# An antibody Fv against a putative lumazine-binding protein

The starting design was an antibody Fv modelled against a largely helical surface of a putative lumazine-binding protein from Bordetella trematum, possibly a single domain of it. All structures and effects here were computed, not measured, and real binding may differ.

Target sequence: MNAHTQDFSDICDVLQHYFDGLYHGDLTRLAQVFHPQAVYATAVPHEPLILHMEAYFEIVKNRCSPAFKNEARIDEVLSIERVGPVTALAKVRCAIADKRFVDLLSLIRAGGRWQIMAKVFHYELEGGTVA

Starting Fv: VH: EVQLQESGPSLVKPSQTLSLTCSVTGDSRNLYGWSWIRKFPGNKLEYMGYILGERITSYHPSLKSRISITRDTSKNQYYLQLNSVTTEDTATYYCASIGLDVWGAGTTVTVSS VL: DIVLTQSPATLSVTPGDSVSLSCRASQSVGDNLHWYQQKSHESPRLLIKYTSTRVSGIPSRFSGSGSGTDFTLSINSVETEDFGMYFCQQSYGNRFTFGGGTKLEIK

Folding the sequences together gives this model.
């Protein structure tokens, strides 16, 4: 397997663990795929919300996970774009409760692993009313 | 690369508090969480708990009343405190990364009068 | 707690043999099953995470399979450095437990 094929496979694995971590509220899985200094950011619906990882993980810890509520999964990788050997951008879909997310996930490769460095996202409520 | 080393007493008396230190060396900038695991005589492994970041912890329910996991970012160390020990706490104690892919060498602790 | 039962307790083989180690969970753990090797006088070493994902640096002769309650670690063509203890561990619901282990020894 050449380096480009292995990198796409590794990034896809990170994205799968991201989806599974969110669905199950699995902090140990999420802590492995996010860089400790990663940023969580959105400006939806009206004001910016910008969090460091500990604050984001507190939200995940304290909410009722989609898996506990037996919610349907709609995880999808829309695109993966590599920029040189250690940088990538993935665009993905997922759902939590009535929110439908499109995430822009910036990834870096360091220490022999790919990790998410920024999660910047938009969401709409089921029914399509948030812009 | 990243190395973990446990340190602390090898002998603790019943009813006392066991305090262990895990020292992290090498480049750990991409690791977010840290765990404690112990191995009893007879090769039984028990996951004790973890800390993520500064304050997010999770502990084995049977230990929850007695255990504390904390860290000191300035010293790149994290700590296990286990209160009110008994002889049944005799084990080899390991620290590890949250994904359990990097382990310390282990330190054997005997609880005895 | 979820009990993990490993079998056999001891497996005696000659280098070059291919082997399978079993781990059975008392309830479904999805894909949340991991495999470790522990050689004499060493700490555990993670081999396979999430059922089938080989950790970087682990030889390709190691592979994992299974789902739900039944899991297998396979070693194709055992080498002399592979002898030691093997443990499974589950991470379902943050109540992590380990199996009792399988000893892989030279025949």
């Amino acid at each position: 397997m050449n380096a480009h094929t292995q990198d796409f496979s590794d990034i896809c694995d990170v994205l799968q663990h991201y989806f599974d971590g969110l669905y199950h509220g699995d902090l140990t899985r999420l802590a492995q795929v996010f860089h400790p200094q990663a940023v969580y950011a959105t400006a939806v619906p009206h004001e910016p919300l910008i969090l460091h990882m500990e604050a984001y993980f507190e939200i995940v810890k304290n909410r009722c996970s989609p898996a506990f509520k037996n919610e349907a999964r709609i995880d999808e990788v829309l695109s993966i774009e590599r920029v040189g050997p250690v940088t990538a951008l993935a665009k993905v879909r997922c759902a939590i409760a009535d929110k439908r997310f499109v995430d822009l996930l910036s990834l870096i490769r360091a220490g022999g692993r790919w990790q998410i460095m920024a999660k910047v996202f938009h969401y709409e409520l089921e029914g399509g009313t948030v812009a | 690369e990243v190395q973990l080393q446990e340190s602390g007493p090898s002998l603790v008396k019943p009813s006392q508090t066991l305090s262990l230190t895990c020292s992290v060396t090498g480049d750990s900038r991409n690791l977010y969480g840290w765990s404690w695991i112990r191995k009893f005589p007879g090769n039984k492994l028990e996951y004790m708990g973890y800390i993520l970041g500064e304050r997010i912890t999770s502990y084995h329910p049977s230990l929850k009343s007695r255990i504390s996991i904390t860290r000191d970012t300035s010293k790149n160390q994290y700590y296990l405190q286990l209160n009110s020990v008994t002889t049944e706490d005799t084990a080899t104690y390991y620290c590890a990364s949250i994904g359990l892919d990097v382990w310390g060498a282990g330190t054997t602790v005997t609880v005895s009068s | 707690d979820i009990v993990l039962t490993q079998s056999p307790a001891t497996l005696s083989v000659t280098p070059g043999d291919s082997v399978s180690l079993s781990c059975r969970a008392s309830q479904s753990v999805g894909d949340n099953l991991h495999w470790y090797q522990q050689k004499s006088h060493e700490s555990p070493r993670l081999l396979i995470k999430y059922t089938s994902t080989r950790v970087s640096g682990i030889p390709s002769r190691f592979s994992g399979s299974g789902s739900g309650t039944d899991f297998t670690l396979s070693i194709n063509s055992v080498e002399t450095e592979d002898f030691g203890m093997y443990f499974c561990q589950q991470s379902y619901g943050n109540r992590f437990t380990f199996g009792g282990g399988t000893k892989l020894e030279i025949k």

Numbering is sequential along each chain, and antibody residues are marked VH or VL. CDR-H1 reached target P36, M53 and F57, while CDR-H2 lay along the helix carrying target E54 to K61. Both chains met at target T28, and VL surrounded target R29.

## VH Y32P

VH Y32, in CDR-H1, rested against target P36, M53 and F57 and hydrogen-bonded to the backbone of target E54. Proline was predicted to weaken binding severely. No reliable pose emerged, probably because proline cannot fill the aromatic ring's space and constrains the loop.

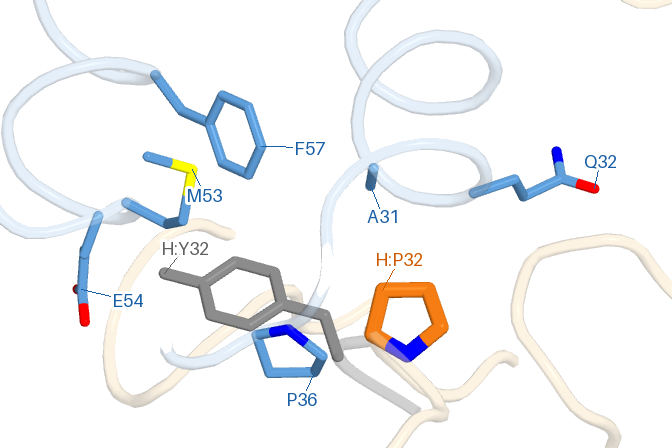
VH Y32P near target P36, M53, E54 and F57, with the old side chain gray, the new one orange and target residues blue. Throughout, dashed lines are the polar contacts of just the one model drawn; a bond that most other predictions lack is treated as absent in the text.

## VH R29S

VH R29, also in CDR-H1, only grazed target H35 and P36. Serine was predicted to be harmless but was not kept. It made the same faint contacts, suggesting that arginine contributed little, although a salt bridge from VH D101 to target R113 disappeared.

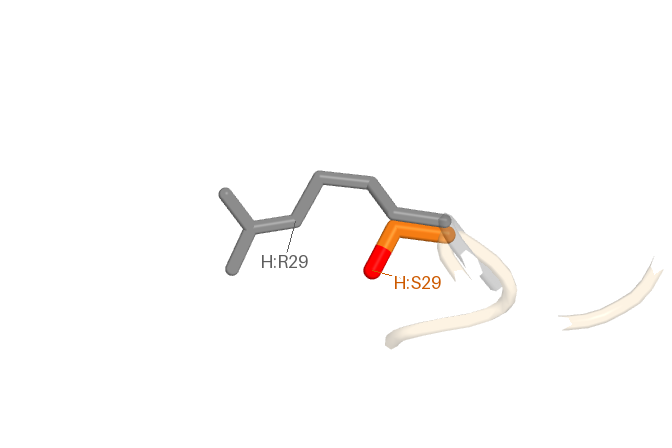
VH R29S, with no target residue near enough to draw.

## VH L31G

VH L31 lightly touched target P36 and R113. Glycine brought a large predicted loss. The mutant had no dependable pose, so this side chain may support CDR-H1 despite making little direct contact.

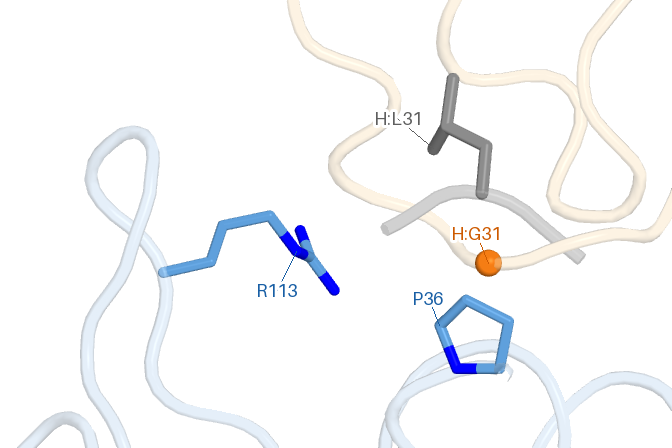
VH L31G beside target P36 and R113.

## VH I56R

VH I56, in CDR-H2, lay against target E54, F57 and E58. Arginine was computed to be highly unfavorable. The model could not place the mutant with confidence; the nearby glutamates apparently could not compensate for losing compact hydrophobic packing.

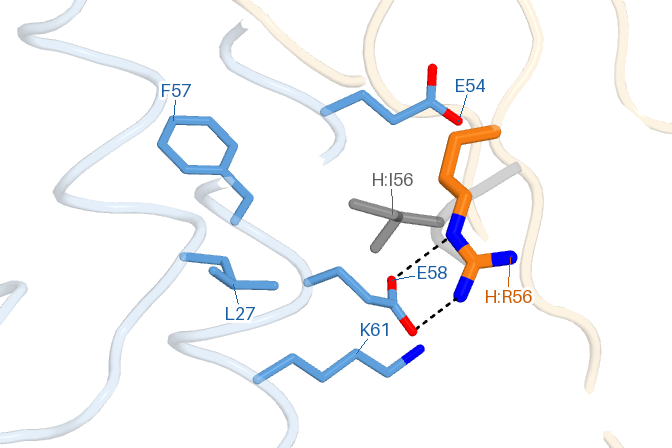
VH I56R among target E54, F57, E58 and K61.

## VH R55D

VH R55 engaged target E54 through a salt bridge and a backbone hydrogen bond. Aspartate was expected to reduce affinity sharply. The pose became uncertain, plausibly because a negative charge now faced an acidic stretch of helix.

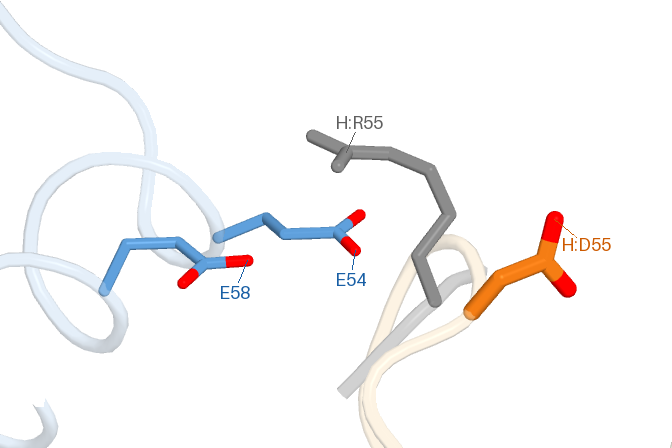
VH R55D laid onto the earlier pose, near target E54 and E58.

## VH Y50A

VH Y50, in CDR-H2, pressed against target T28. Alanine was predicted to be very harmful. No convincing complex formed, perhaps because removing the ring left a gap in the packing around that threonine.

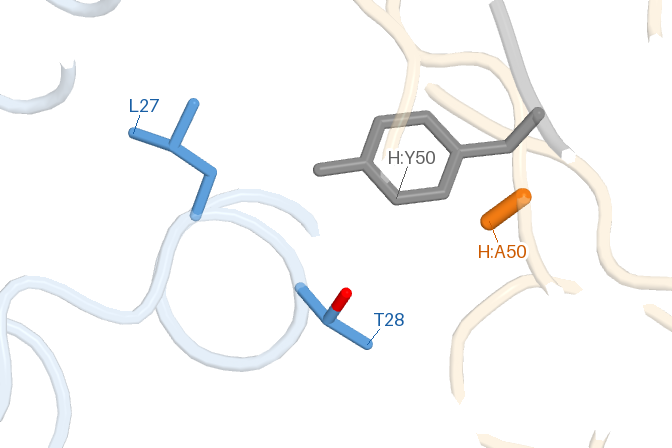
VH Y50A near target L27 and T28.

## VL Y50V

VL Y50, in CDR-L2, leaned on target H17 and R29. Valine gave a predicted loss. It only brushed target D13, and the salt bridge from VL D31 to target R29 vanished. The broad ring may have helped hold that arginine in place.

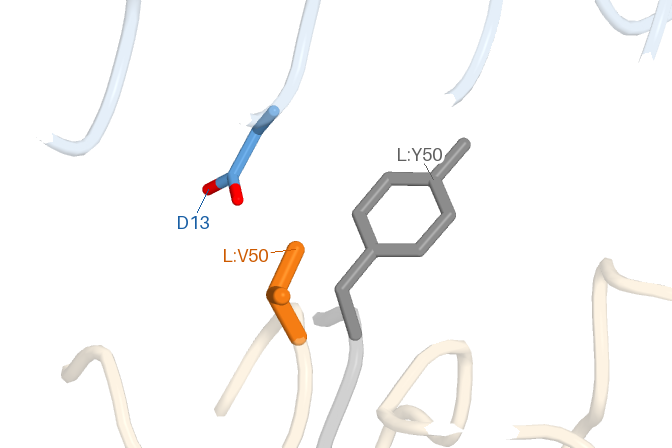
VL Y50V near target D13, with the old binder laid onto the new pose.

## VH L31I

This change put isoleucine where VH L31 skimmed target P36 and R113. It was expected to enhance affinity, and the mutant became the current lead.

VH I31 touched the same residues just as lightly, but its neighbors gained contacts. The VH N30 backbone hydrogen-bonded to target R113, VH Y32 reached target A31, and VH L52 met target F57. The salt bridges from VH R55 and VH D101 were lost. Branching nearer the backbone may have seated the loop better.

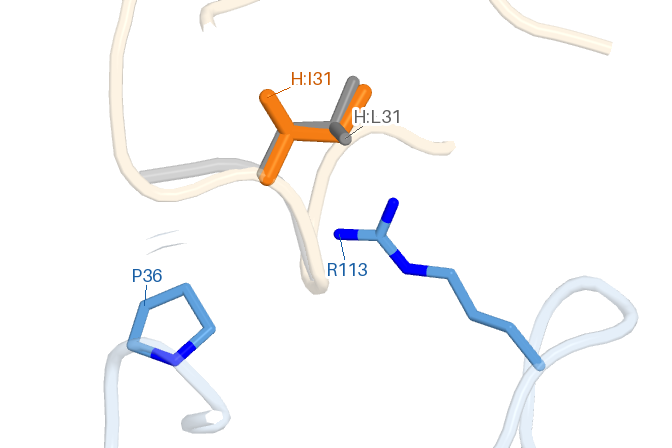
VH L31I beside target P36 and R113.

## VL D31E + Y50K

VL D31, in CDR-L1, paired with target R29 but sat near the like-charged target D20, while VL Y50 covered target H17 and R29. Together the changes were predicted to weaken binding greatly. No trustworthy pose remained. Lysine might repel target R29 and glutamate might fit poorly, but their effects could not be separated.

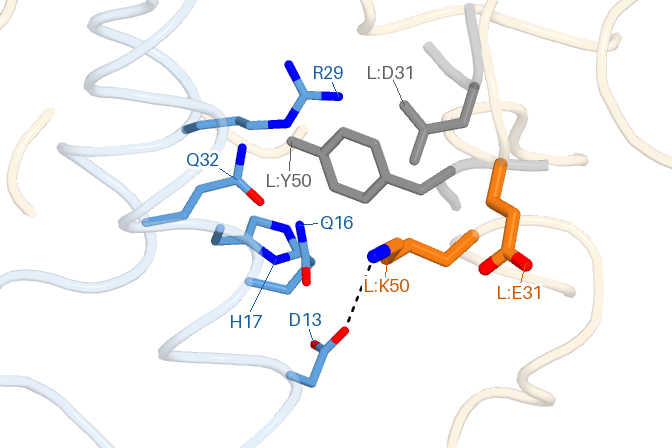
VL D31E + Y50K near target D13, Q16, H17, R29 and Q32.

## VH Y32F

In the current lead, VH Y32 contacted target A31, P36, M53 and F57, and still hydrogen-bonded to the target E54 backbone. Phenylalanine was a predicted gain and was carried forward with VH L31I.

The ring kept its packing without the hydrogen bond, and VH D101 regained its salt bridge to target R113. This largely nonpolar pocket probably suited a ring with no hydroxyl to bury.

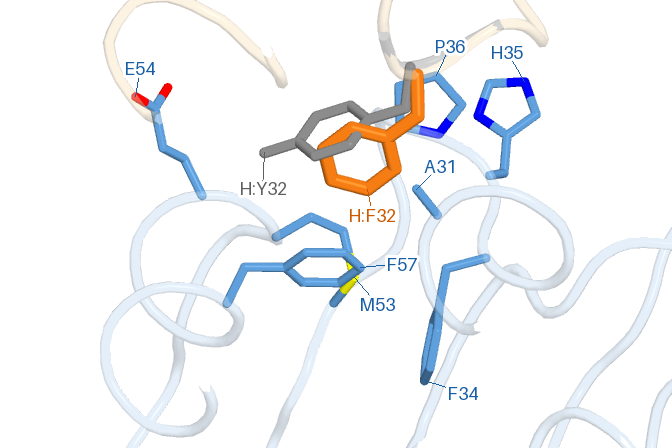
VH Y32F among target A31, P36, M53, E54 and F57.

## VH G99L

VH G99, in CDR-H3, made only faint contact with target Q32. Leucine was computed to be strongly unfavorable. It packed against that glutamine, and VH N30 and F32 picked up target H35. However, VH N30 lost its hydrogen bonds to target A110 and Q115, and VH D101 lost its salt bridge. The added bulk probably displaced CDR-H1.

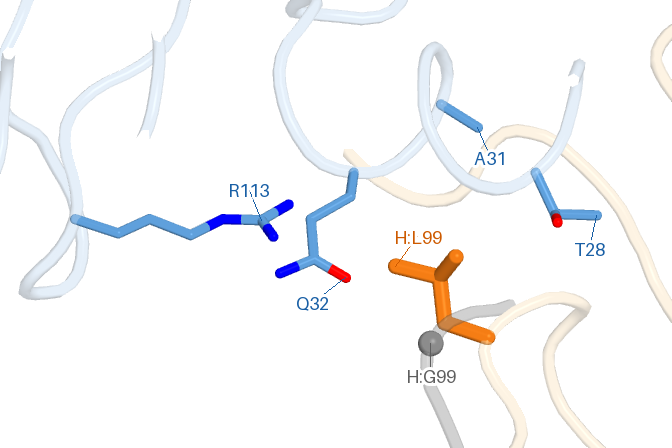
VH G99L near target T28, A31, Q32 and R113.

## VH I98L

VH I98, in CDR-H3, sat against target T28 and A31. Leucine was expected to reduce affinity substantially. It retained only target T28, while VH L52 lost target F57 and the VH D101 salt bridge broke. Since the two side chains are isomers, shape likely mattered more than hydrophobicity.

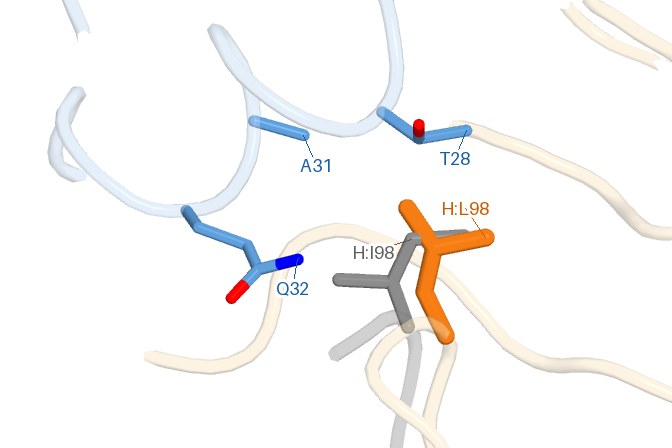
VH I98L near target T28, A31 and Q32.

## VH R29S + VL G30N

VH R29 still grazed target H35 and P36, and VL G30, in CDR-L1, had no consistent target contact. The pair was predicted to strengthen binding, making this mutant the current lead.

VH S29 kept the faint contacts, VL N30 brushed target H24, and the VH D101 salt bridge was lost. These contacts did not explain the gain. VH R29S alone had been neutral in the starting design, which hinted at a role for VL N30, but that change was never tested alone.

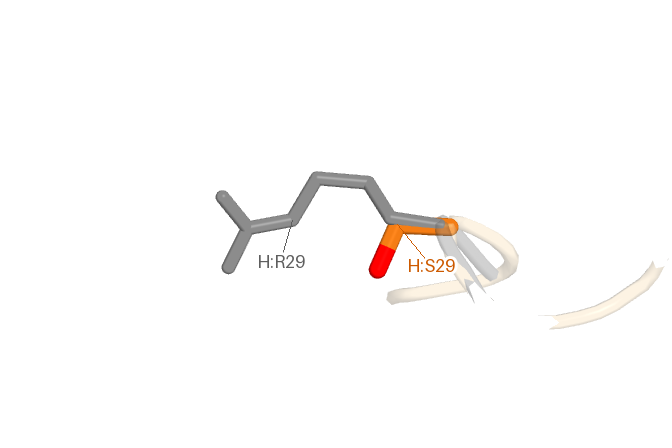
The VH R29S change, with no target residue close enough to show.

## VH G99L with VH S29 and VL N30 present

Leucine again replaced VH G99 at the edge of target Q32, now in the updated lead. The result was a predicted loss. VH L99 packed against target Q32 and VL N32 gained a hydrogen bond to target D26. But VH N30 lost target A110, and both VH L52 and I98 lost target A31, again suggesting crowding.

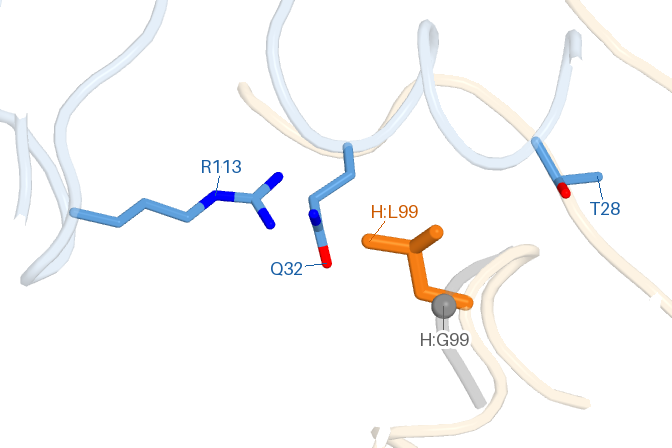
VH G99L near target T28, Q32 and R113.

## VH L100D

VH L100, in CDR-H3, had no lasting contact with the target. Aspartate left predicted affinity about the same and was not adopted. It also stayed clear of the target, which may explain why the charge was tolerated. Elsewhere, VL N32 bonded to target D26 and VH I98 lost target A31.

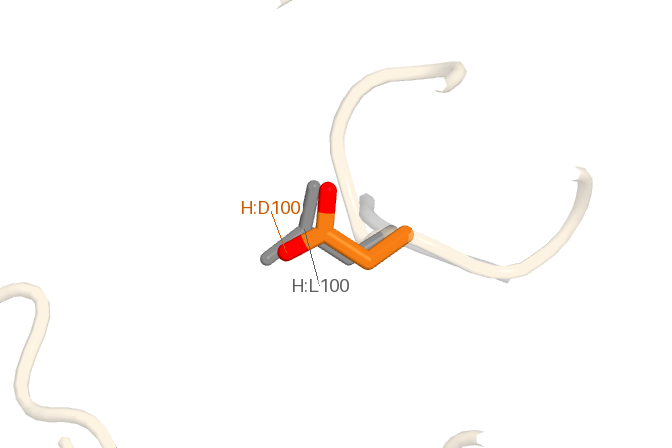
VH L100D, with no target residue within drawing range.

## VH G99L + VL S91N

VH G99 lightly touched target Q32, as VL S91 in CDR-L3 did target D26. The combination was predicted to be harmful.

VH L99 again packed against target Q32, while VL N91 and N32 hydrogen-bonded to target T28 and D26, respectively. Meanwhile VH N30 lost target A110, VH Y50 lost target T28, and VH L52 lost target A31. The new bonds apparently did not offset the leucine, which was unfavorable without VL S91N too.

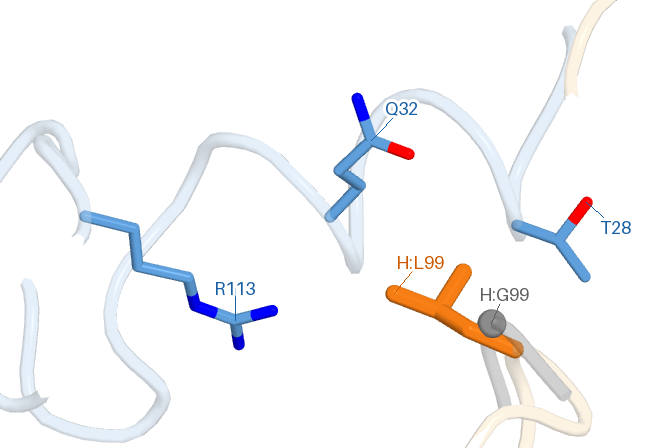
The VH G99L change near target T28, Q32 and R113.

## VH S29L

VH S29 skimmed target H35 and P36. Leucine was computed to be neutral, so serine stayed. The faint contacts persisted, and VL N32 gained the hydrogen bond to target D26. Arginine, serine and leucine all seemed acceptable at this peripheral position.

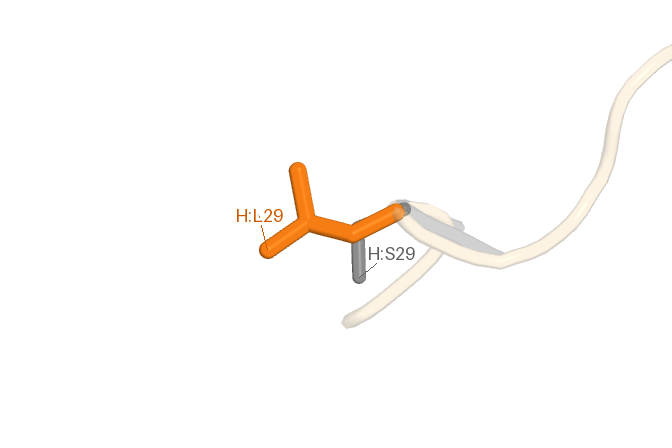
VH S29L, with no target residue nearby to draw.

## What this target wants

The best design carried VH R29S + L31I + Y32F and VL G30N. It had a confidently modelled interface and a large predicted gain over the start.

Final Fv: VH: EVQLQESGPSLVKPSQTLSLTCSVTGDSSNIFGWSWIRKFPGNKLEYMGYILGERITSYHPSLKSRISITRDTSKNQYYLQLNSVTTEDTATYYCASIGLDVWGAGTTVTVSS VL: DIVLTQSPATLSVTPGDSVSLSCRASQSVNDNLHWYQQKSHESPRLLIKYTSTRVSGIPSRFSGSGSGTDFTLSINSVETEDFGMYFCQQSYGNRFTFGGGTKLEIK

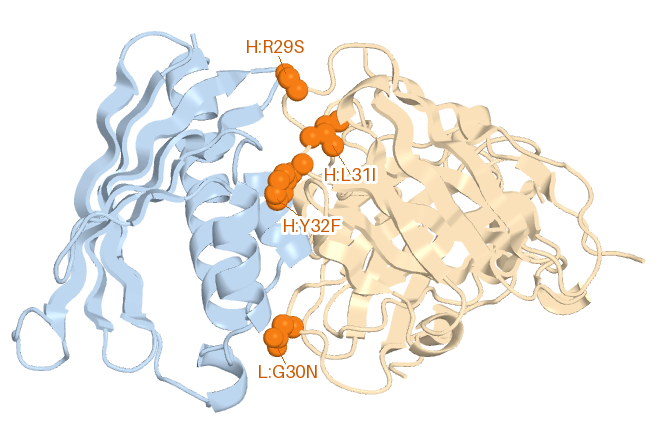
The final complex, with the target pale blue, the Fv pale orange and side chains that differ from the start as orange spheres.

The predictions favored a closely fitted hydrophobic center. VH 32 needed an aromatic ring, preferably phenylalanine, against target A31, P36, M53 and F57, with isoleucine next door at VH 31. Isoleucine also suited VH 56 on target F57 and VH 98 on target T28 and A31. Tyrosine was favored at VH 50 against target T28 and at VL 50 against target H17 and R29.

Polar contacts framed this center. VH N30 hydrogen-bonded to target A110, R113 and Q115, the CDR-H2 backbone bonded to target E54 and K61, and VL D31 and N32 held target R29. Arginine at VH 55 was favored over aspartate beside target E54, even though its salt bridge proved dispensable, as did that of VH D101. VH 29 and VH 100 tolerated quite different side chains.

The predictions argued against shrinking the aromatic residues, putting glycine at VH 31, or replacing isoleucine with arginine at VH 56 or leucine at VH 98. They also favored keeping VH 99 small: every mutant with leucine there gained packing on target Q32 but lost the hydrogen bond from VH N30 to target A110.